The starting design is a nanobody directed at Prp, a ribosomal processing cysteine protease from Bacillota.

Target sequence: MTKVRFFLSAQGIHGFEIKDHSGYADHGQDIVCAAISALGQTAVIGLTEVLGMDCSVDIRDAYLACYLPKEMAPAVWEHSQTLLQTLYRGLTAIQAEYPDYLRIREVEQR

Starting nanobody: QVQLQESGGGLVQAGGSLRLSCAASGNISNIDRLGWYRQAPGKEREFVAAINSDGDTSYADSVKGRFTISRDNAKNTVYLQMNSLKPEDTAVYYCASILNNYWGQGTQVTVSS

A model of the two together, with the target as the first chain:
């Protein structure tokens, strides 16, 4: 089961973590893992390459995390929130079709 | 597509109680977590309490033991019971789903000394 965490504050979304294989099928044949990976990698590209943000990114086998920098222009923050909310919605669509293979949780950041 | 409507704010003396309500309507199937956030004049918005659809709760340290969040899934309503109110609790209180960017209009809570 893939476990997703979104890290939140009163100001918005500060990062996400996607870990573990879905367990739907073998490596190379797991359409659930492929869909989750595509969404997560696309979000990292949007943050780091399209928005030019200096995110803390950690990519390993069955592990992807991305944390926003502390400082940025207000407009860049707003664009990052749209992108991260879109990632969340895409992941919830996958979870609705494959509920046993993906869990999404929200973590309040202090 | 989702509307959050707060109610129950008002003026109360220190040590008093208020109960806030947040009624959710529309396509709420994507909302797992609803929270209360507050903003006092001249301060940044801060977390107060949140509840997941499974009933799991979290609280800011400043309100633990005084505030209780609860949920009525049949009514799609989240409640914040605020006891032992202090002047420092004076703020506009918002009901929200952060991940979905759904926000209520806010309700004013004023605690007089």
């Amino acid at each position: 089961m893939t476990k997703v965490r979104f890290f939140l504050s009163a100001q918005g979304i500060h990062g996400f973590e996607i870990k573990d294989h879905s367990g739907y099928a073998d490596h190379g044949q797991d359409i659930v893992c492929a869909a989750i990976s595509a969404l997560g990698q696309t979000a990292v590209i949007g943050l780091t390459e399209v928005l030019g943000m200096d995110c803390s990114v950690d990519i390993r086998d069955a592990y992807l995390a991305c944390y926003l920098p502390k400082e940025m222009a207000p407009a860049v923050w707003e664009h990052s929130q749209t992108l991260l909310q879109t990632l969340y919605r895409g992941l919830t669509a996958i979870q609705a079709e494959y509920p046993d293979y993906l869990r999404i949780r929200e973590v309040e950041q202090r | 597509q989702v509307q959050l409507q707060e109610s129950g704010g008002g003026l109360v003396q220190a040590g008093g109680s208020l109960r806030l309500s947040c009624a959710a309507s529309g396509n709420i199937s994507n909302i797992d977590r609803l929270g209360w956030y507050r903003q006092a004049p001249g301060k940044e918005r801060e977390f107060v309490a949140a509840i997941n659809s499974d009933g799991d709760t979290s609280y800011a340290d400043s309100v633990k033991g005084r505030f209780t969040i609860s949920r009525d899934n049949a009514k799609n309503t989240v409640y914040l019971q605020m006891n032992s109110l202090k002047p420092e609790d004076t703020a506009v209180y918002y009901c929200a789903s952060i991940l979905n960017n759904y926000w209520g209009q806010g309700t004013q809570v004023t605690v007089s000394s």

Residues are numbered sequentially along each chain, not by an antibody convention. All structures and binding outcomes here are computational estimates, and none has been measured.

The nanobody's CDR3 lies across target strands and a helix. Its Ile98 rests on target Leu8 and Gly12, its Leu99 meets target Phe6, Leu8, Ile13, Tyr88 and Glu106, and its Asn100 and Tyr102 hydrogen-bond to target Arg89. In CDR1, Arg33 forms a salt bridge with target Glu108, while Asp32 sits near the like-charged target Glu106. Framework residues Tyr37 and Arg45 hold the target loop at Ala10.

Each mutant is made from the template, the best design so far, and compared with it.

## Positions 33 and 99

Problem: What happens when nanobody Arg33 goes to Leu and Leu99 to Lys?

Solution: Predicted binding is sharply reduced. Lys99 gains a salt bridge with target Glu106 but leaves target Phe6, Leu8 and Ile13, and Leu33 cannot pair with target Glu108. The pose shifts, loosening the framework's hold on target Ala10. A charge beside a hydrophobic patch may be costly, though either mutation could be responsible.

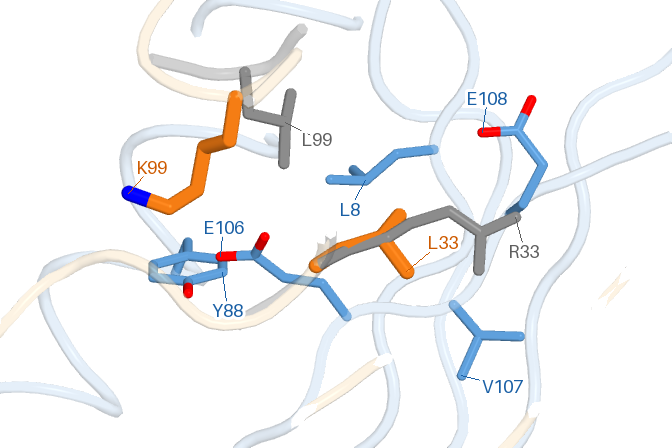
Arg33 to Leu and Leu99 to Lys near target Tyr88, Glu106 and Glu108, with the old binder laid onto the new pose, old side chains gray, new ones orange and target residues blue. Throughout, dashed lines are the polar contacts of just the one model drawn; a bond that most other predictions lack is treated as absent in the text.

## Positions 33 and 98

Problem: How does Arg33 to Gln fare alongside Ile98 to Thr?

Solution: Predicted binding is essentially unchanged. Neutral Gln33 loses the salt bridge but still lies against target Glu106. Thr98, branched like Ile, keeps the packing on target Leu8 and Gly12, though the backbone hydrogen bond to target Gln85 goes. The salt bridge seems dispensable here.

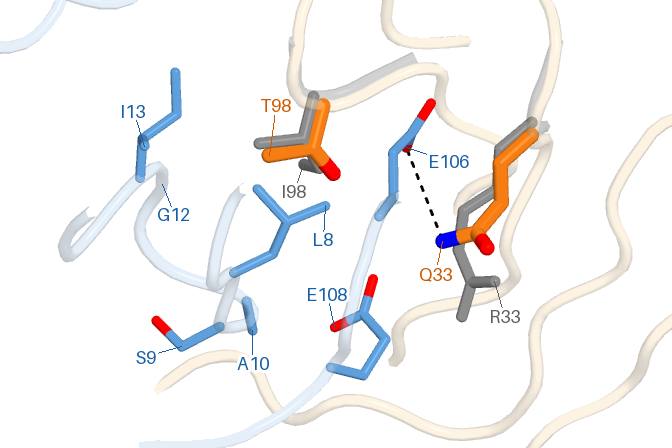
Arg33 to Gln and Ile98 to Thr, with target Leu8, Gly12, Glu106 and Glu108.

## Positions 98 and 99

Problem: What follows from Ile98 to Leu with Leu99 to Phe?

Solution: Predicted affinity decreases steeply. Phe99 meets the same target residues as Leu did, while Leu98 moves from target Gly12 and Gln85 toward Ser9 and Ala10. Nanobody Arg45 loses target Ala10, suggesting that the reshaped CDR3 crowds the interface.

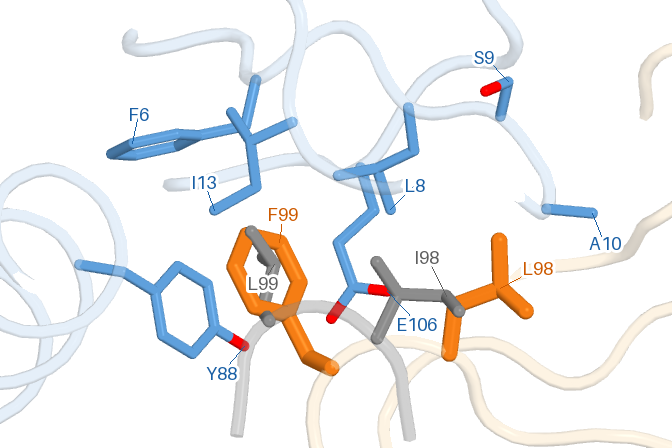
Ile98 to Leu and Leu99 to Phe, with target Phe6, Leu8, Ala10 and Tyr88.

## Positions 100 and 102

Problem: What do Asn100 to Trp and Tyr102 to Gln do?

Solution: Predicted binding stays about level. Trp100 lies against target Tyr88 and Arg89 and hydrogen-bonds to both, whereas Gln102 gives up tyrosine's bond to target Arg89. Gains and losses may cancel.

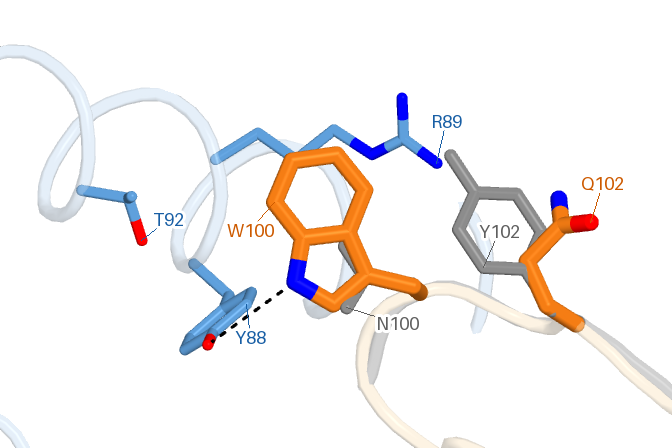
Asn100 to Trp and Tyr102 to Gln beside target Tyr88 and Arg89.

## Positions 59 and 100

Problem: Does Tyr59 to Ser, with Asn100 to Leu, make a difference?

Solution: Predicted affinity hardly moves. Tyr59, in CDR2, only grazes target Arg110, so Ser has little to lose. Leu100 trades a hydrogen bond for nonpolar contact with target Tyr88 and Arg89, apparently an even exchange.

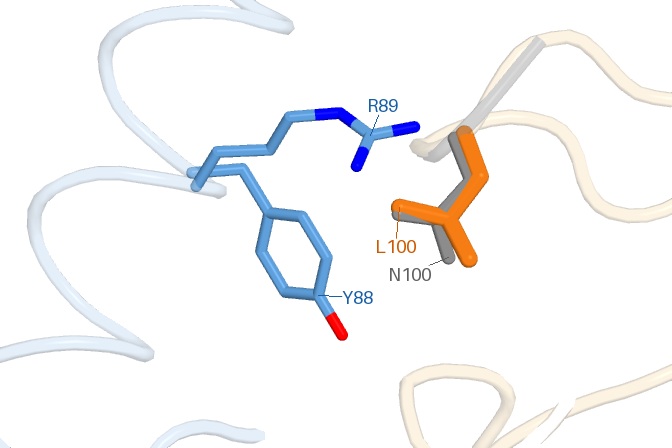
Asn100 to Leu beside target Tyr88 and Arg89.

## Positions 30 and 101

Problem: What is the effect of Asn30 to Leu and Asn101 to Phe?

Solution: The pair is predicted to weaken binding. Leu30 loses the backbone hydrogen bond to target Tyr88, while Phe101 extends from target Gln85 to Gln81. Nanobody Arg45 and Tyr102 also lose hydrogen bonds. These may matter more, since the two preceding mutants shed the Asn30 bond without a predicted penalty.

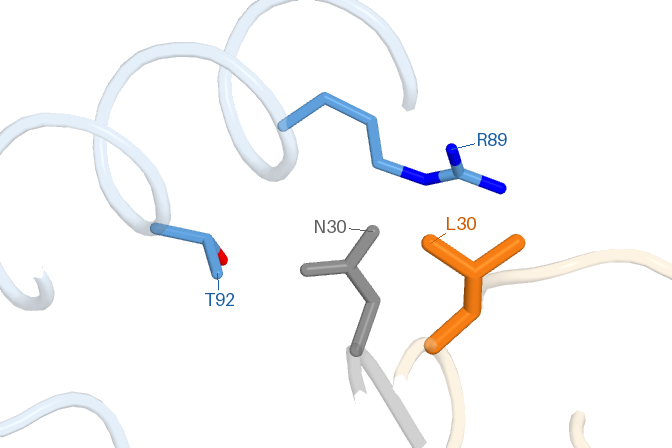
Asn30 to Leu near target Arg89 and Thr92.

## Positions 98 and 101

Problem: How does the template respond to Ile98 to Pro and Asn101 to Gly?

Solution: Predicted binding is reduced. Pro98 no longer covers target Leu8 and Gly12, and proline has no backbone NH to donate. Gly101 barely reaches target Gln85. Lost packing at 98 is a plausible cause, but it is not tested alone.

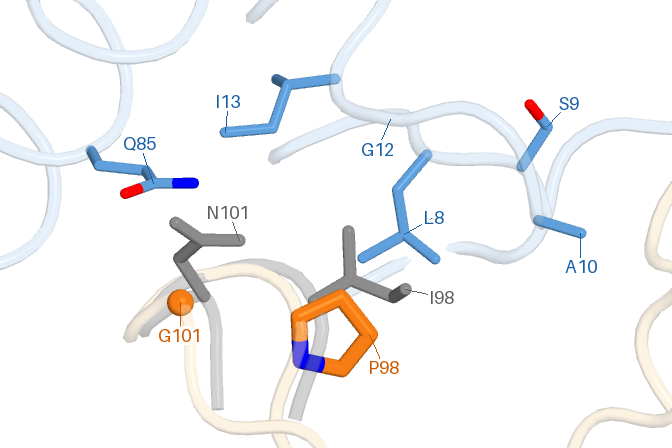
Ile98 to Pro and Asn101 to Gly, with target Leu8, Gly12 and Gln85.

## Position 102

Problem: What does Tyr102 to Lys do on its own?

Solution: Predicted binding is about the same. The hydrogen bond to target Arg89 disappears and Lys102 finds no lasting partner, so that bond appears to contribute little.

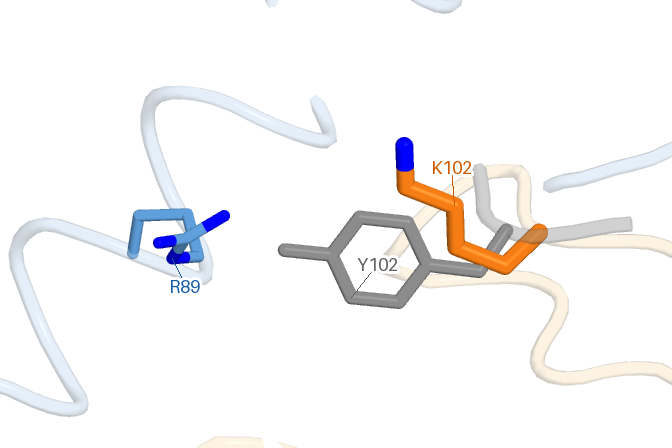
Tyr102 to Lys near target Arg89.

## Positions 33 and 102

Problem: What comes of Arg33 to Lys with Tyr102 to Asp?

Solution: Predicted affinity decreases. Lys33 keeps the positive charge but misses target Glu108, and Asp102 does not pair with target Arg89. Earlier mutants tolerate each of these losses, so the contacts do not readily explain the drop.

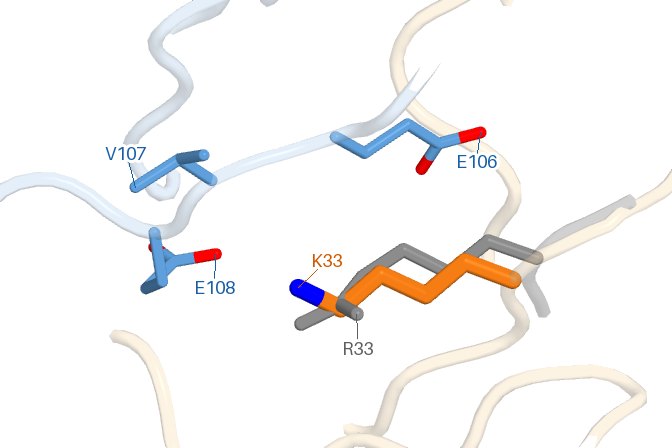
Arg33 to Lys beside target Glu106, Val107 and Glu108.

## Positions 58 and 102

Problem: Where do Ser58 to Asp and Tyr102 to Trp lead?

Solution: Predicted binding is improved. Ser58 has no regular partner, but Asp58 gives CDR2 a salt bridge with target Arg110. Trp102 only brushes target Arg89. The new charge pair is the likelier contributor, though it is not isolated. This mutant becomes the template.

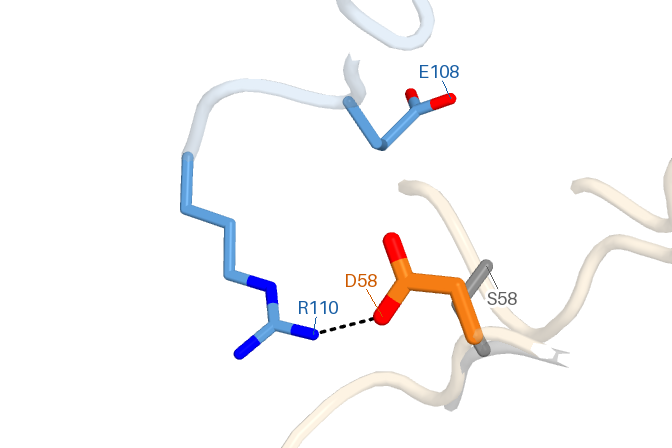
Ser58 to Asp near target Glu108 and Arg110.

## Positions 32 and 100

Problem: How do Asp32 to Ser and Asn100 to Leu compare with this template?

Solution: They leave predicted binding roughly unchanged. Ser32 removes the like charge beside target Glu106 and hydrogen-bonds to it and to target Tyr88, while Leu100 again exchanges a hydrogen bond for packing. However, nanobody Asp58 and Tyr59 release target Arg110, perhaps offsetting any gain.

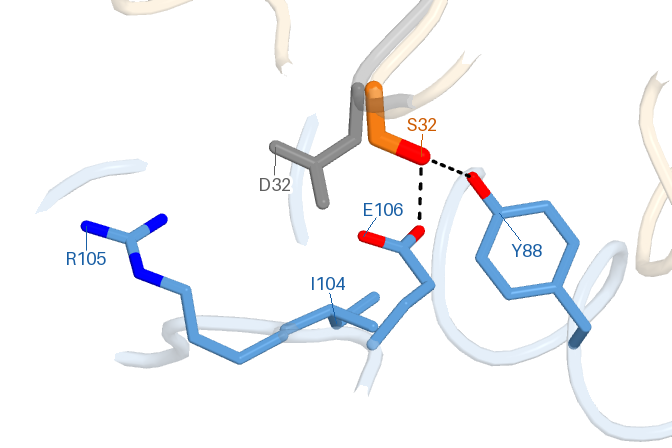
Asp32 to Ser near target Tyr88 and Glu106.

## Positions 32 and 101

Problem: What results from Asp32 to Asn and Asn101 to Gly?

Solution: Together they are predicted to strengthen binding. Asn32 keeps aspartate's shape without its charge and hydrogen-bonds to target Tyr88, while Gly101 largely withdraws from target Gln85. Relief of repulsion with target Glu106 probably helps, this time with the Arg110 contacts intact, but Gly101 may contribute too. Both mutations enter the template.

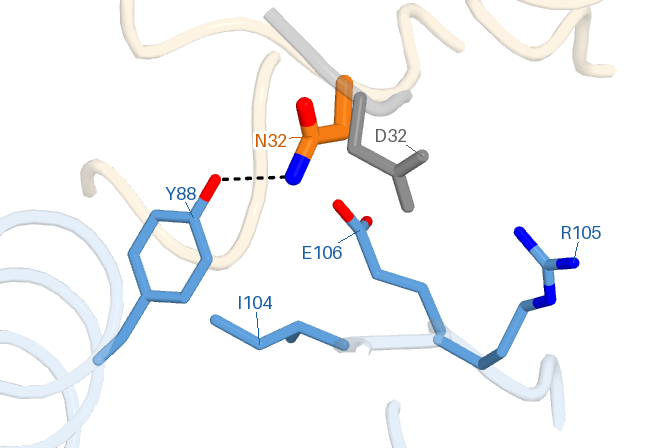
Asp32 to Asn near target Tyr88 and Glu106.

## Positions 99 and 102

Problem: What happens with Leu99 to Tyr and Trp102 to Gly?

Solution: Predicted affinity falls sharply. Tyr99 keeps leucine's neighbors, Gly102 loses a faint contact with target Arg89, and nanobody Arg45 loses its hydrogen bonds to target Ala10 and Gln11. The resemblance to the Phe99 mutant points to crowding at 99, although Gly102 may share the blame.

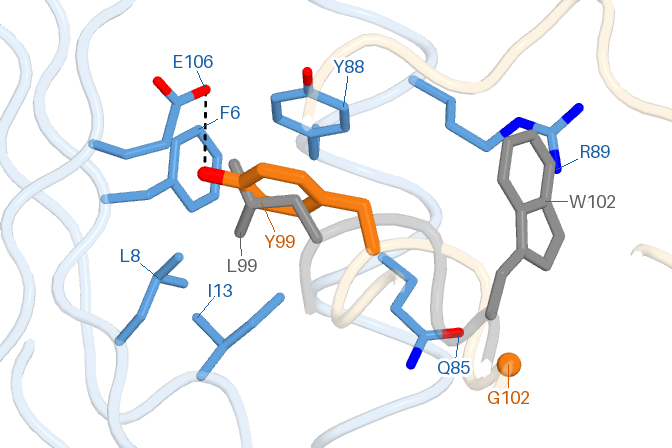
Leu99 to Tyr and Trp102 to Gly, with target Phe6, Ile13, Tyr88 and Arg89.

## Position 59

Problem: Does Tyr59 to Trp change anything?

Solution: Predicted binding holds roughly steady. The template's backbone hydrogen bond from position 59 to target Arg110 is lost, as is nanobody Phe47's contact with that arginine. Both seem to be minor.

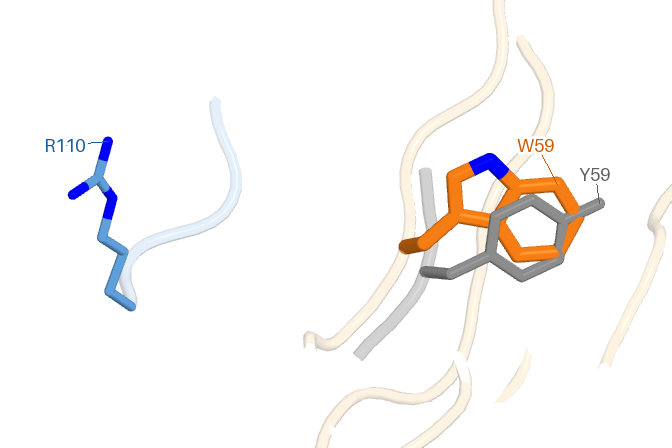
Tyr59 to Trp near target Arg110.

## Position 99

Problem: What does Leu99 to Ala do?

Solution: Predicted affinity increases. Ala99 gives up target Phe6, Leu8 and Ile13 but still touches target Tyr88 and Glu106, and nanobody Trp102 now settles against target Arg89. This single mutation shows that more contact need not be better: a methyl group may let CDR3 seat more comfortably. Ala99 is carried forward.

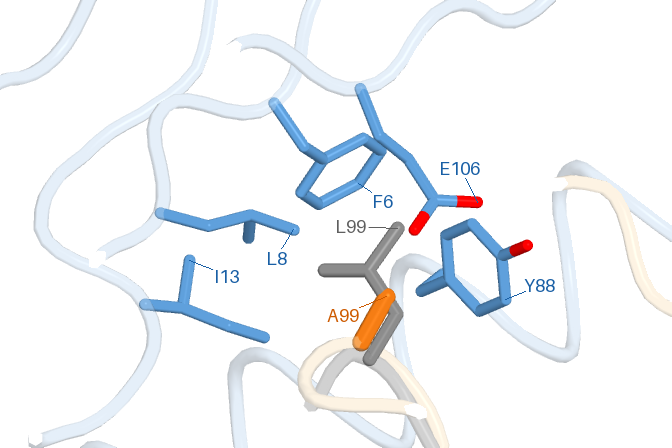
Leu99 to Ala, with target Phe6, Leu8, Ile13, Tyr88 and Glu106.

## Positions 98 and 99

Problem: How does Ile98 to His fare with Ala99 to Val?

Solution: Predicted binding is reduced. His98 adds hydrogen bonds to the target backbone at Ser9 and Ala10, and Val99 reaches back to target Phe6 and Ile13. The outcome fits a preference for little bulk at 99, though polar His98 could also be costly.

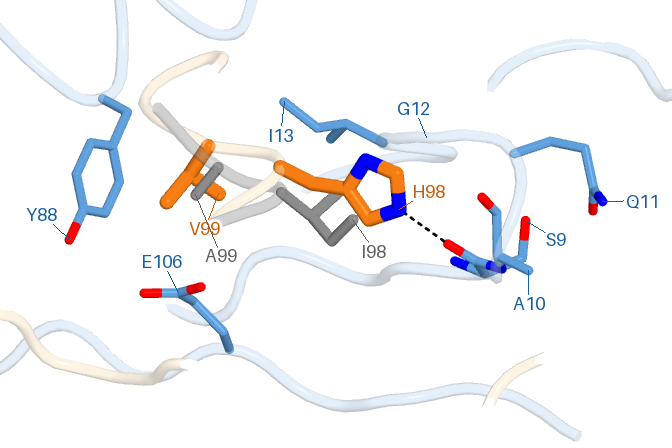
Ile98 to His and Ala99 to Val, with target Ser9, Ala10, Ile13 and Tyr88.

## Position 59

Problem: What is the effect of Tyr59 to Asp?

Solution: Predicted binding is effectively unchanged. Asp59 loses the backbone hydrogen bond to target Arg110 and, unlike Asp58, forms no salt bridge. An opposite charge presumably helps only where it can reach its partner.

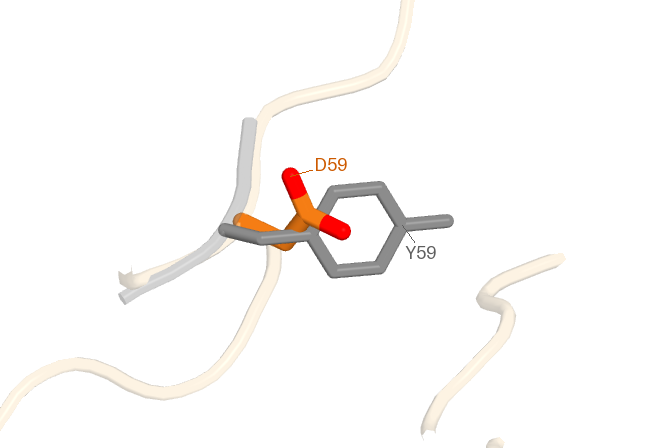
Tyr59 to Asp, with no target residue close enough to be drawn.

## What the target wants

The best design carries Asp32 to Asn, Ser58 to Asp, Leu99 to Ala, Asn101 to Gly and Tyr102 to Trp. Its predicted binding is greatly improved over the start, and its interface is modelled with confidence.

Final nanobody: QVQLQESGGGLVQAGGSLRLSCAASGNISNINRLGWYRQAPGKEREFVAAINSDGDTDYADSVKGRFTISRDNAKNTVYLQMNSLKPEDTAVYYCASIANGWWGQGTQVTVSS

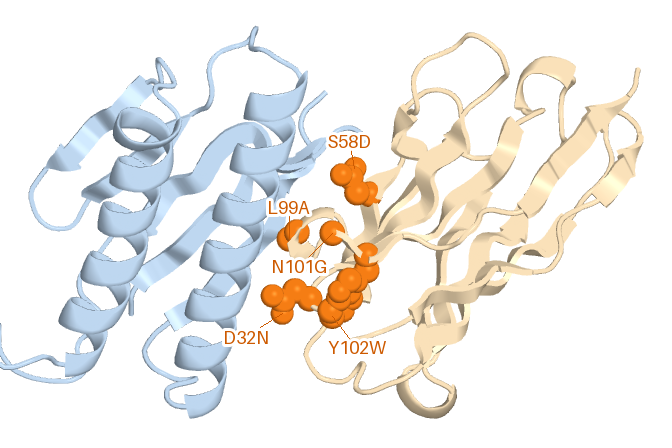
The final complex, with the target pale blue, the binder pale orange and side chains that differ from the start as orange spheres.

The predictions favor a compact CDR3, with Ala99 against target Tyr88 and Glu106 and a branched residue at 98, Ile or Thr, over target Leu8 and Gly12. Around this center they favor neutral Asn32 beside target Glu106 and Asp58 paired with target Arg110, although each arrives with a second mutation. The final model also pairs nanobody Asp54 with target Arg105 and Arg33 with target Glu108, while framework Tyr37, Arg45 and Phe47 cover target Ala10, Gln11, Glu108 and Arg110.

Nanobody positions 59 and 100 accept varied side chains, and 102 tolerates several, with Trp resting on target Arg89 in the best design. The predictions argue against aromatic or charged residues at 99, probably against Pro at 98, and against changes that loosen Arg45's hold on the target's Ala10 loop, a loss shared by all the steepest declines.